Fitting a nanobody to a bacterial UPF0235 protein

The surface this nanobody covers is a short helix, the exposed edge of the strand that follows it, and a neighboring strand with nearby loops. It belongs to the bacterial UPF0235 protein A2505_02825.

The target sequence: MTYLREQADGASVRLSIHVQPKASRTRLAGLHGEALKLCLTSPPVDGKANAAVIKFFAKLFKIPRAAVILTSGEASRDKRLILAGISAAQAEAVLRPLLNPKLTPHADHEAY

The starting nanobody: EVQLVESGGGLVQAGGSLRLSCVASGITLENHATAWYRQPPGNERDWVATIYRGFTLYADSVKGRFTVSRDNAKNTLYLQMNSLEPEDTATYYCWDQISNIWGQGTLVTVSS

Every structure here is modelled, and every effect on binding is a computational judgment of that modelled interface, not a measurement. Numbering runs sequentially along each chain, with no antibody scheme. Mutations are always in the nanobody, and each mutant is built on and compared with the reference, the best design so far.

What do N31->D and F55->Y together do to binding? In CDR1, N31 grazes target A66, while F55 in CDR2 rests on target A84. Predicted binding strength is essentially unaffected, so neither is kept. D31 still grazes A66, and binder I98 now leans on it. Y55 stays on A84 and adds a hydrogen bond to the target's G85 backbone, without a net gain for the pair.

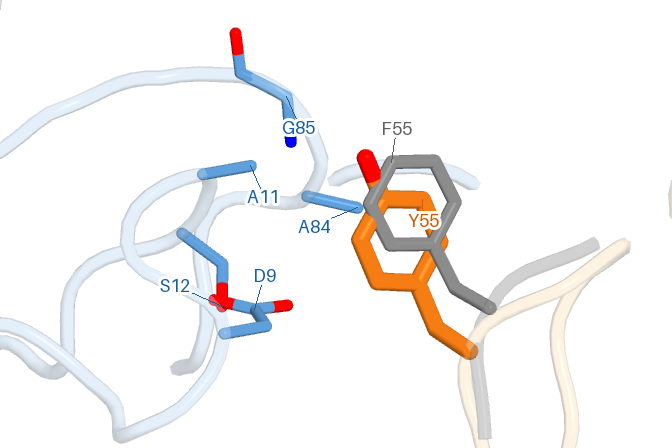
F55->Y near target A84 and G85, with the old side chain gray, the new one orange and target residues blue. These views use one predicted model apiece and draw its polar contacts as dashes; a bond that most other predictions lack is treated as absent in the text.

Does Y52->R improve on the reference? This CDR2 tyrosine lies against A66 and A67 of the target helix. No, predicted binding declines sharply. The model cannot place the mutant reliably, probably because a flexible, charged side chain is a poor cover for two alanines.

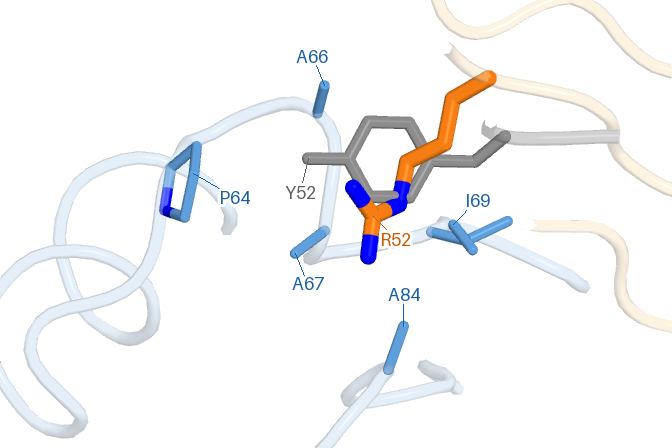
Y52->R beside target A66, A67 and I69.

Do Y52->F and F55->W reduce affinity? The original rings cover target A66 and A67, and target A84, respectively. Yes, they are predicted to reduce it. With no trustworthy pose, the lost hydroxyl and the bulkier ring are both suspects.

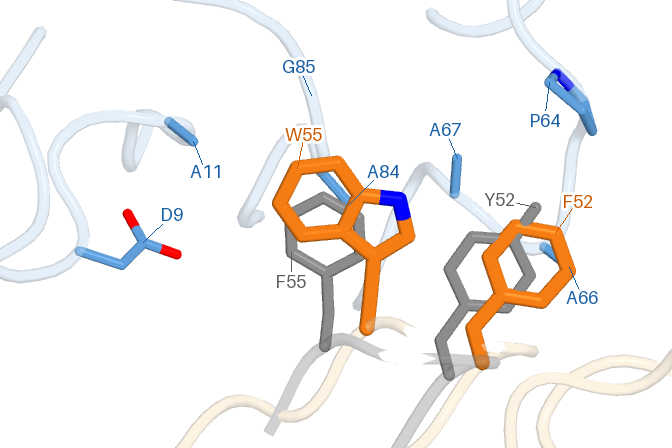
Y52->F and F55->W near target A66, A67 and A84.

Is L57->D expected to enhance or reduce affinity? L57, in CDR2, nestles against target I69 and I82. It is expected to reduce it greatly. The docking becomes uncertain, likely because a carboxylate pressed against two isoleucines gives up water and gets nothing back.

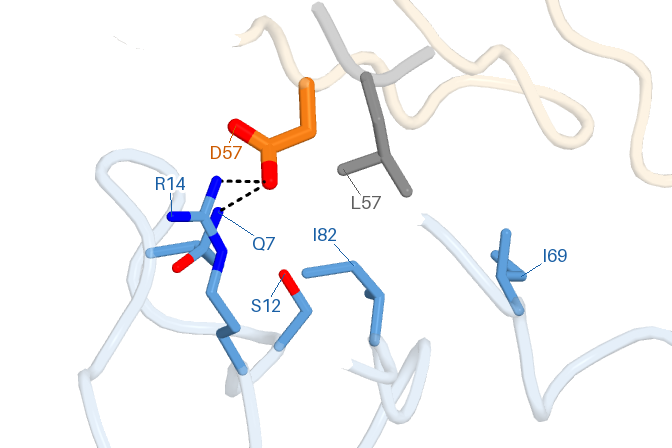
L57->D facing target I69 and I82.

Suppose we swap in F55->I, replacing the ring on target A84. Would that be an upgrade? No, it is a predicted downgrade. I55 still touches A84, but a side chain that branches so near the backbone may fit this spot less well.

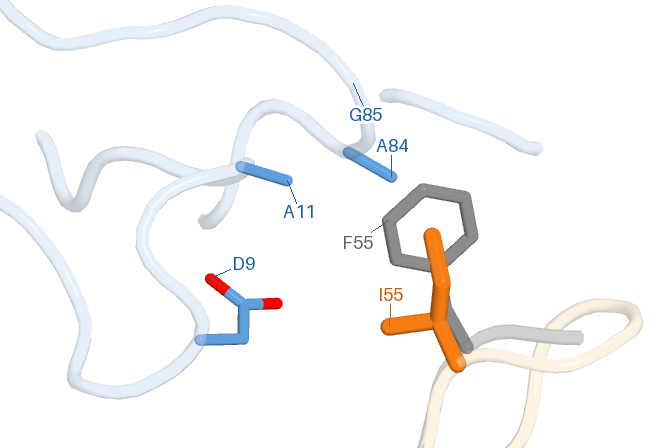
F55->I near target D9, A84 and G85.

Are H32->R and F55->Y an upgrade over the reference? H32, in CDR1, has no lasting target contact, and F55 sits on target A84. Yes, the pair is a predicted upgrade and becomes the reference. R32 brushes target A66, while Y55 keeps A84 and hydrogen-bonds to the target's G85 backbone. Neither mutation appears alone, so the credit cannot be divided.

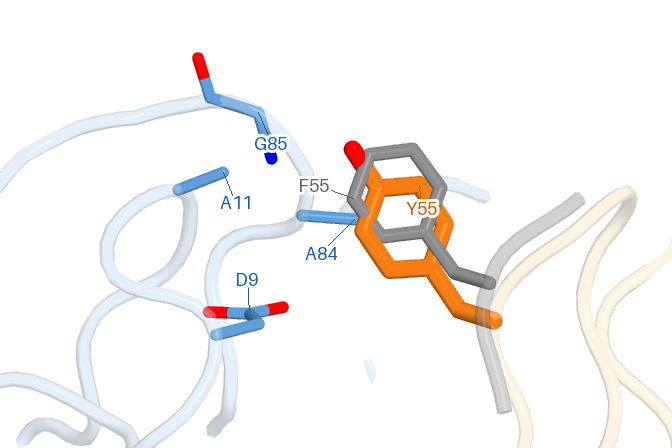
F55->Y beside target A11, A84 and G85.

How does I98->A affect binding? In the reference, this CDR3 residue only skims target A66. Predicted binding strength increases, and A98 is carried forward. The alanine makes no regular contact with the target, so the contacts do not explain the gain.

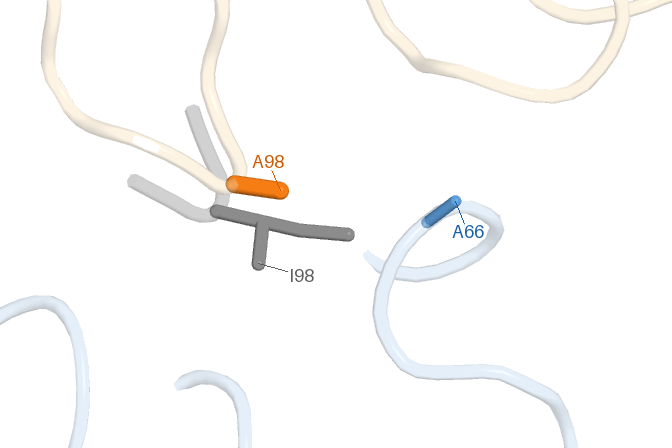
I98->A near target A66.

Does Y55->A bind better than the reference? The tyrosine touches target A84 and bonds to the target's G85 backbone. No, computed binding falls steeply. A55 loses hold of the target and binder Y52 slips off A84, although binder Q97 gains a hydrogen bond to the target's R65 backbone. A methyl group seems too short to support this corner.

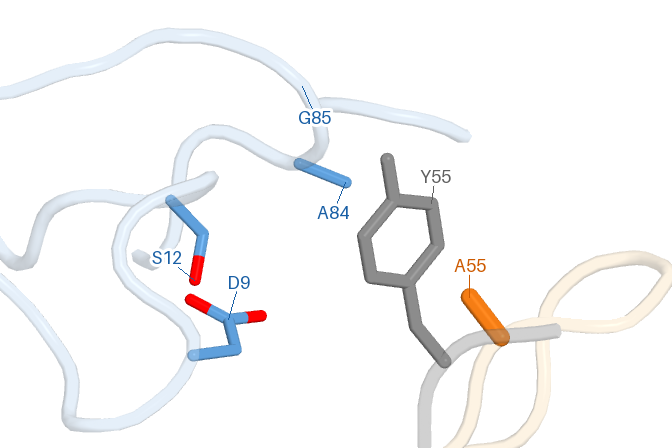
Y55->A opposite target A84 and G85.

Do Y52->F and L57->S weaken binding? Y52 now spans target A66, A67, I69 and A84, and L57 meets target I69 and I82. Yes, they are predicted to weaken it severely. No dependable pose emerges. A small polar serine plausibly leaves the isoleucines uncovered, but the missing tyrosine hydroxyl may also matter.

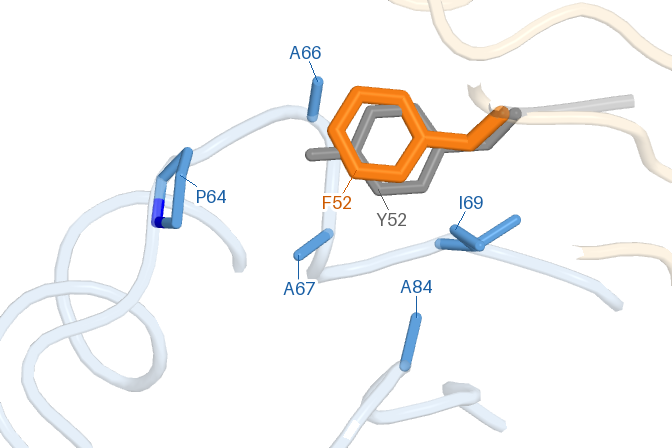
Y52->F among target A66, A67, I69 and A84.

On the current reference, should Y52->R enhance or reduce affinity? It removes the ring lying across target A66, A67, I69 and A84. The prediction is again a large reduction. The complex is poorly defined, suggesting that the improvements elsewhere cannot make up for arginine on this nonpolar patch.

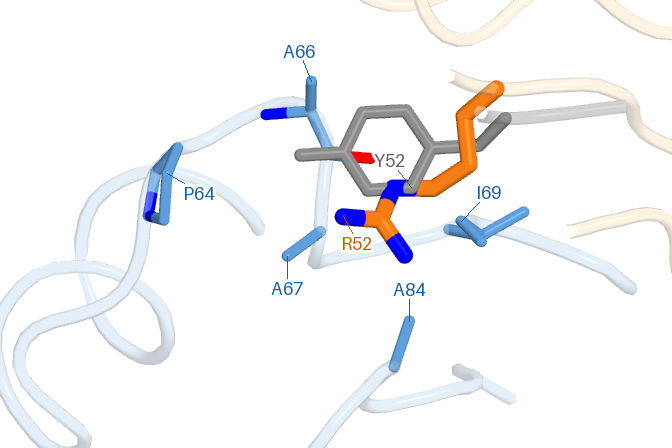
Y52->R with target P64, A66, A67, I69 and A84.

Suppose that tyrosine, over the same target residues, takes the opposite charge through Y52->D. Would that help? No, it is a major predicted downgrade, with no settled binding mode. Since both charges fare badly, the likely problem is trading a broad ring for a charged group.

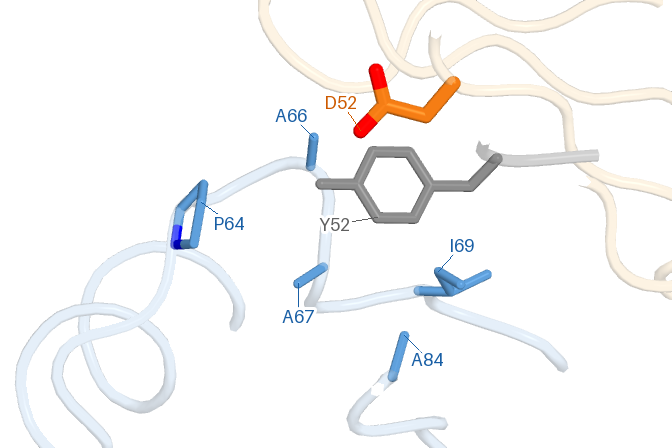
Y52->D near target A66, A67 and A84.

Is Y55->L an upgrade on the tyrosine that holds target A84 and G85? No, it is a sideways move in predicted binding, and Y55 stays. Leucine keeps the A84 contact without the hydrogen bond, so that bond looks dispensable. Leucine branches farther out than isoleucine, which may let it sit more like a ring.

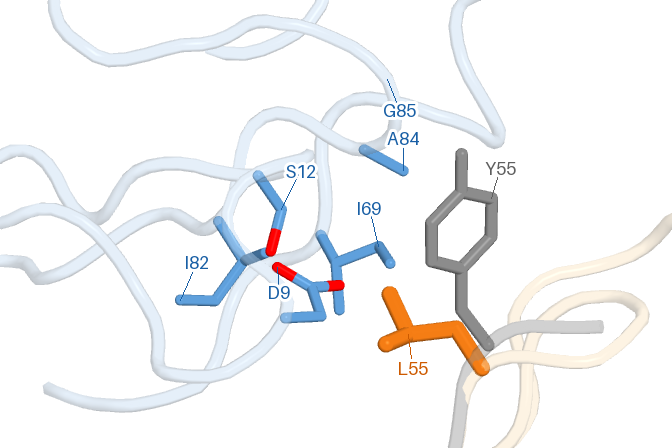
Y55->L near target I82, A84 and G85.

What is the impact of N31->Y with A33->M? Both are in CDR1, where N31 glances off target A66 and A33 sits against it. Predicted binding strength drops heavily. The model finds no convincing arrangement. Two larger side chains may crowd the helix, though neither can be singled out.

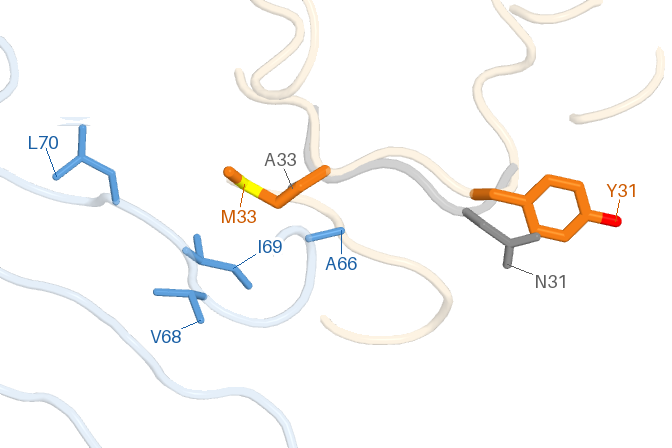
A33->M and N31->Y, laid onto the earlier design's pose, near target A66, V68, I69 and L70.

Compared with the reference, does A33->P improve binding? It replaces the methyl group touching target A66 with a small ring. No, modelled binding declines. P33 still meets A66, so the cost may lie in how proline constrains the backbone or fills a tight space.

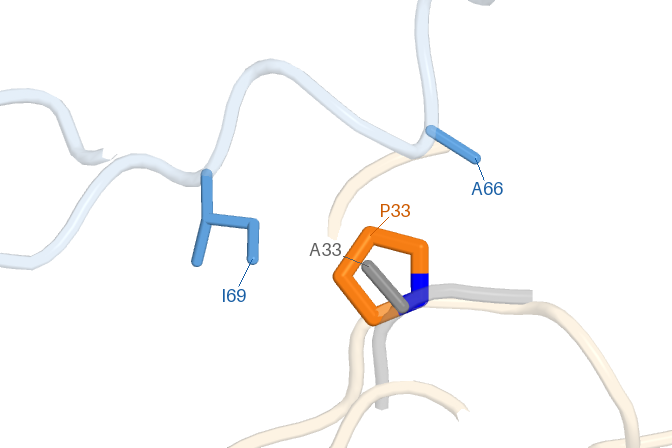
A33->P beside target A66 and I69.

Does A33->G, which removes that methyl from target A66 altogether, lower affinity? Yes, it is predicted to lower it substantially. The pose is no longer reliable. Glycine may leave a gap and loosen CDR1, which suggests that alanine suits both the space and the backbone.

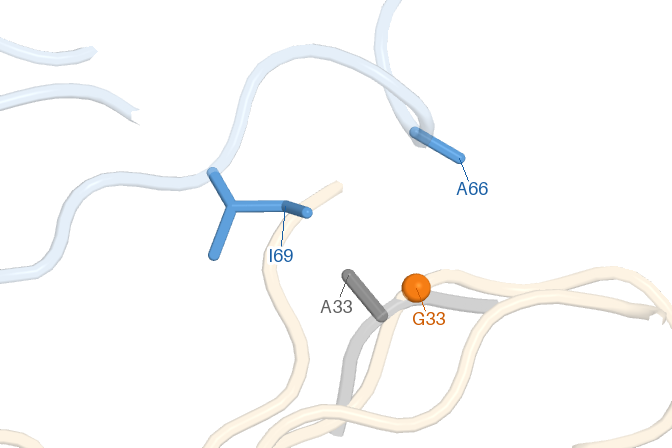
A33->G with target A66 and I69.

Is L57->F expected to raise or lower affinity? The leucine covers target I69 and I82. It is expected to raise it greatly, and this mutant becomes the reference. F57 keeps both isoleucines and extends to target Q7, S12 and A84. The broad ring probably fills space that leucine left open, while preserving the nonpolar character that aspartate and serine lack.

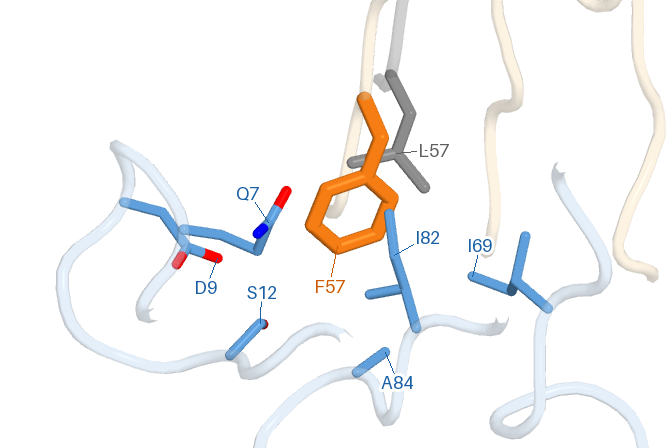
L57->F among target Q7, S12, I69, I82 and A84.

Suppose we make T34->V, at a CDR1 position with no sustained target contact. Is that a step up? No, the prediction is more of a wash, and T34 stays. The similarly shaped valine also stays clear of the target. Binder A33 loses its contact with target A66, hinting that its importance goes beyond that contact.

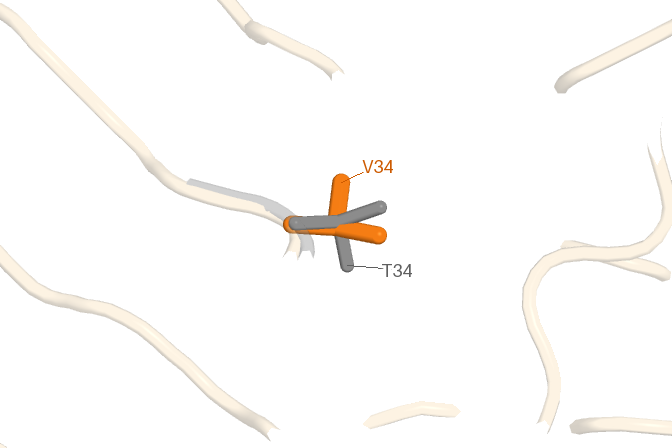
T34->V, with no target residue close enough to be drawn.

Is T50->L an upgrade over the reference? This CDR2 threonine rests on target I69. No, it is a large predicted downgrade. L50 still touches I69, and binder Q97 now does too, but binder F57 loses I69 and binder A33 loses target A66. The longer side chain appears to push its neighbors out of place.

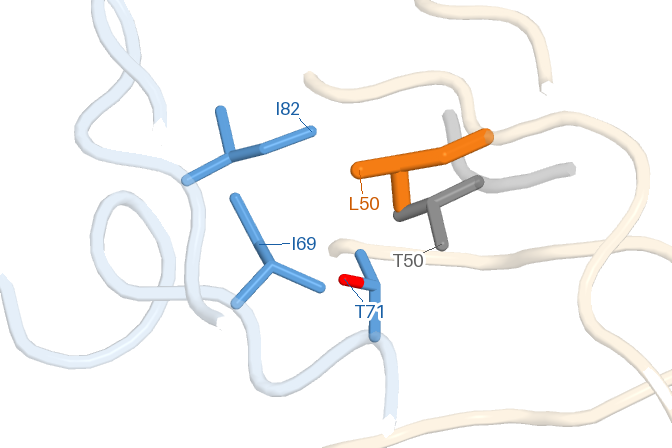
T50->L near target I69, T71 and I82.

What do A33->L and Y55->L do to binding? A33 contacts target A66, while Y55 lies on target A84 and G85. Predicted binding strength decreases drastically, and no credible pose remains. Y55->L alone was tolerated on an earlier reference, so crowding at position 33 is the likelier cause.

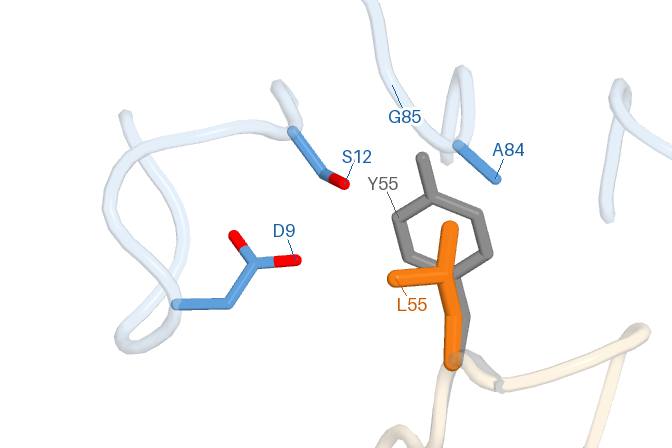
Y55->L, laid onto the earlier design's pose, near target D9, S12, A84 and G85.

The best design overall carries H32->R, F55->Y, L57->F and I98->A. It is predicted to bind far better than the starting nanobody, with a confidently modelled interface.

Its sequence: EVQLVESGGGLVQAGGSLRLSCVASGITLENRATAWYRQPPGNERDWVATIYRGYTFYADSVKGRFTVSRDNAKNTLYLQMNSLEPEDTATYYCWDQASNIWGQGTLVTVSS

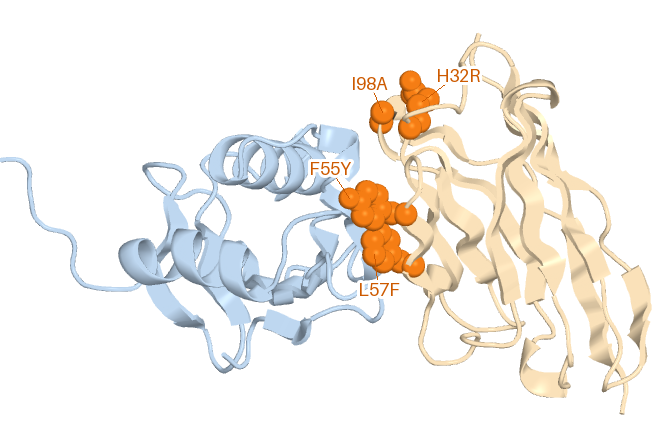
The final complex, with the target pale blue, the binder pale orange and side chains that differ from the start as orange spheres.

For this target, the predictions favor broad, uncharged side chains from CDR2. The binder does best with phenylalanine at 57, over target I69 and I82, and tyrosine at 52, over target A66, A67 and A84. Binder position 55 needs enough reach to cover target A84, which tyrosine or leucine supplies. Small residues are favored at binder positions 33 and 50, namely alanine by the helix and threonine on target I69. Alanine is also preferred to isoleucine at 98, and R32 is supported only in combination with Y55.

The rest of the modelled interface was never varied. Binder Q97 hydrogen-bonds to the backbone of target V68 and L70 and touches target I54, while binder W95 and W47 rest on target L70 and T71, respectively.

The predictions argue against charge at binder position 52, aspartate at 57, alanine or isoleucine at 55, leucine at 50, and glycine, proline or probably anything bulky at 33.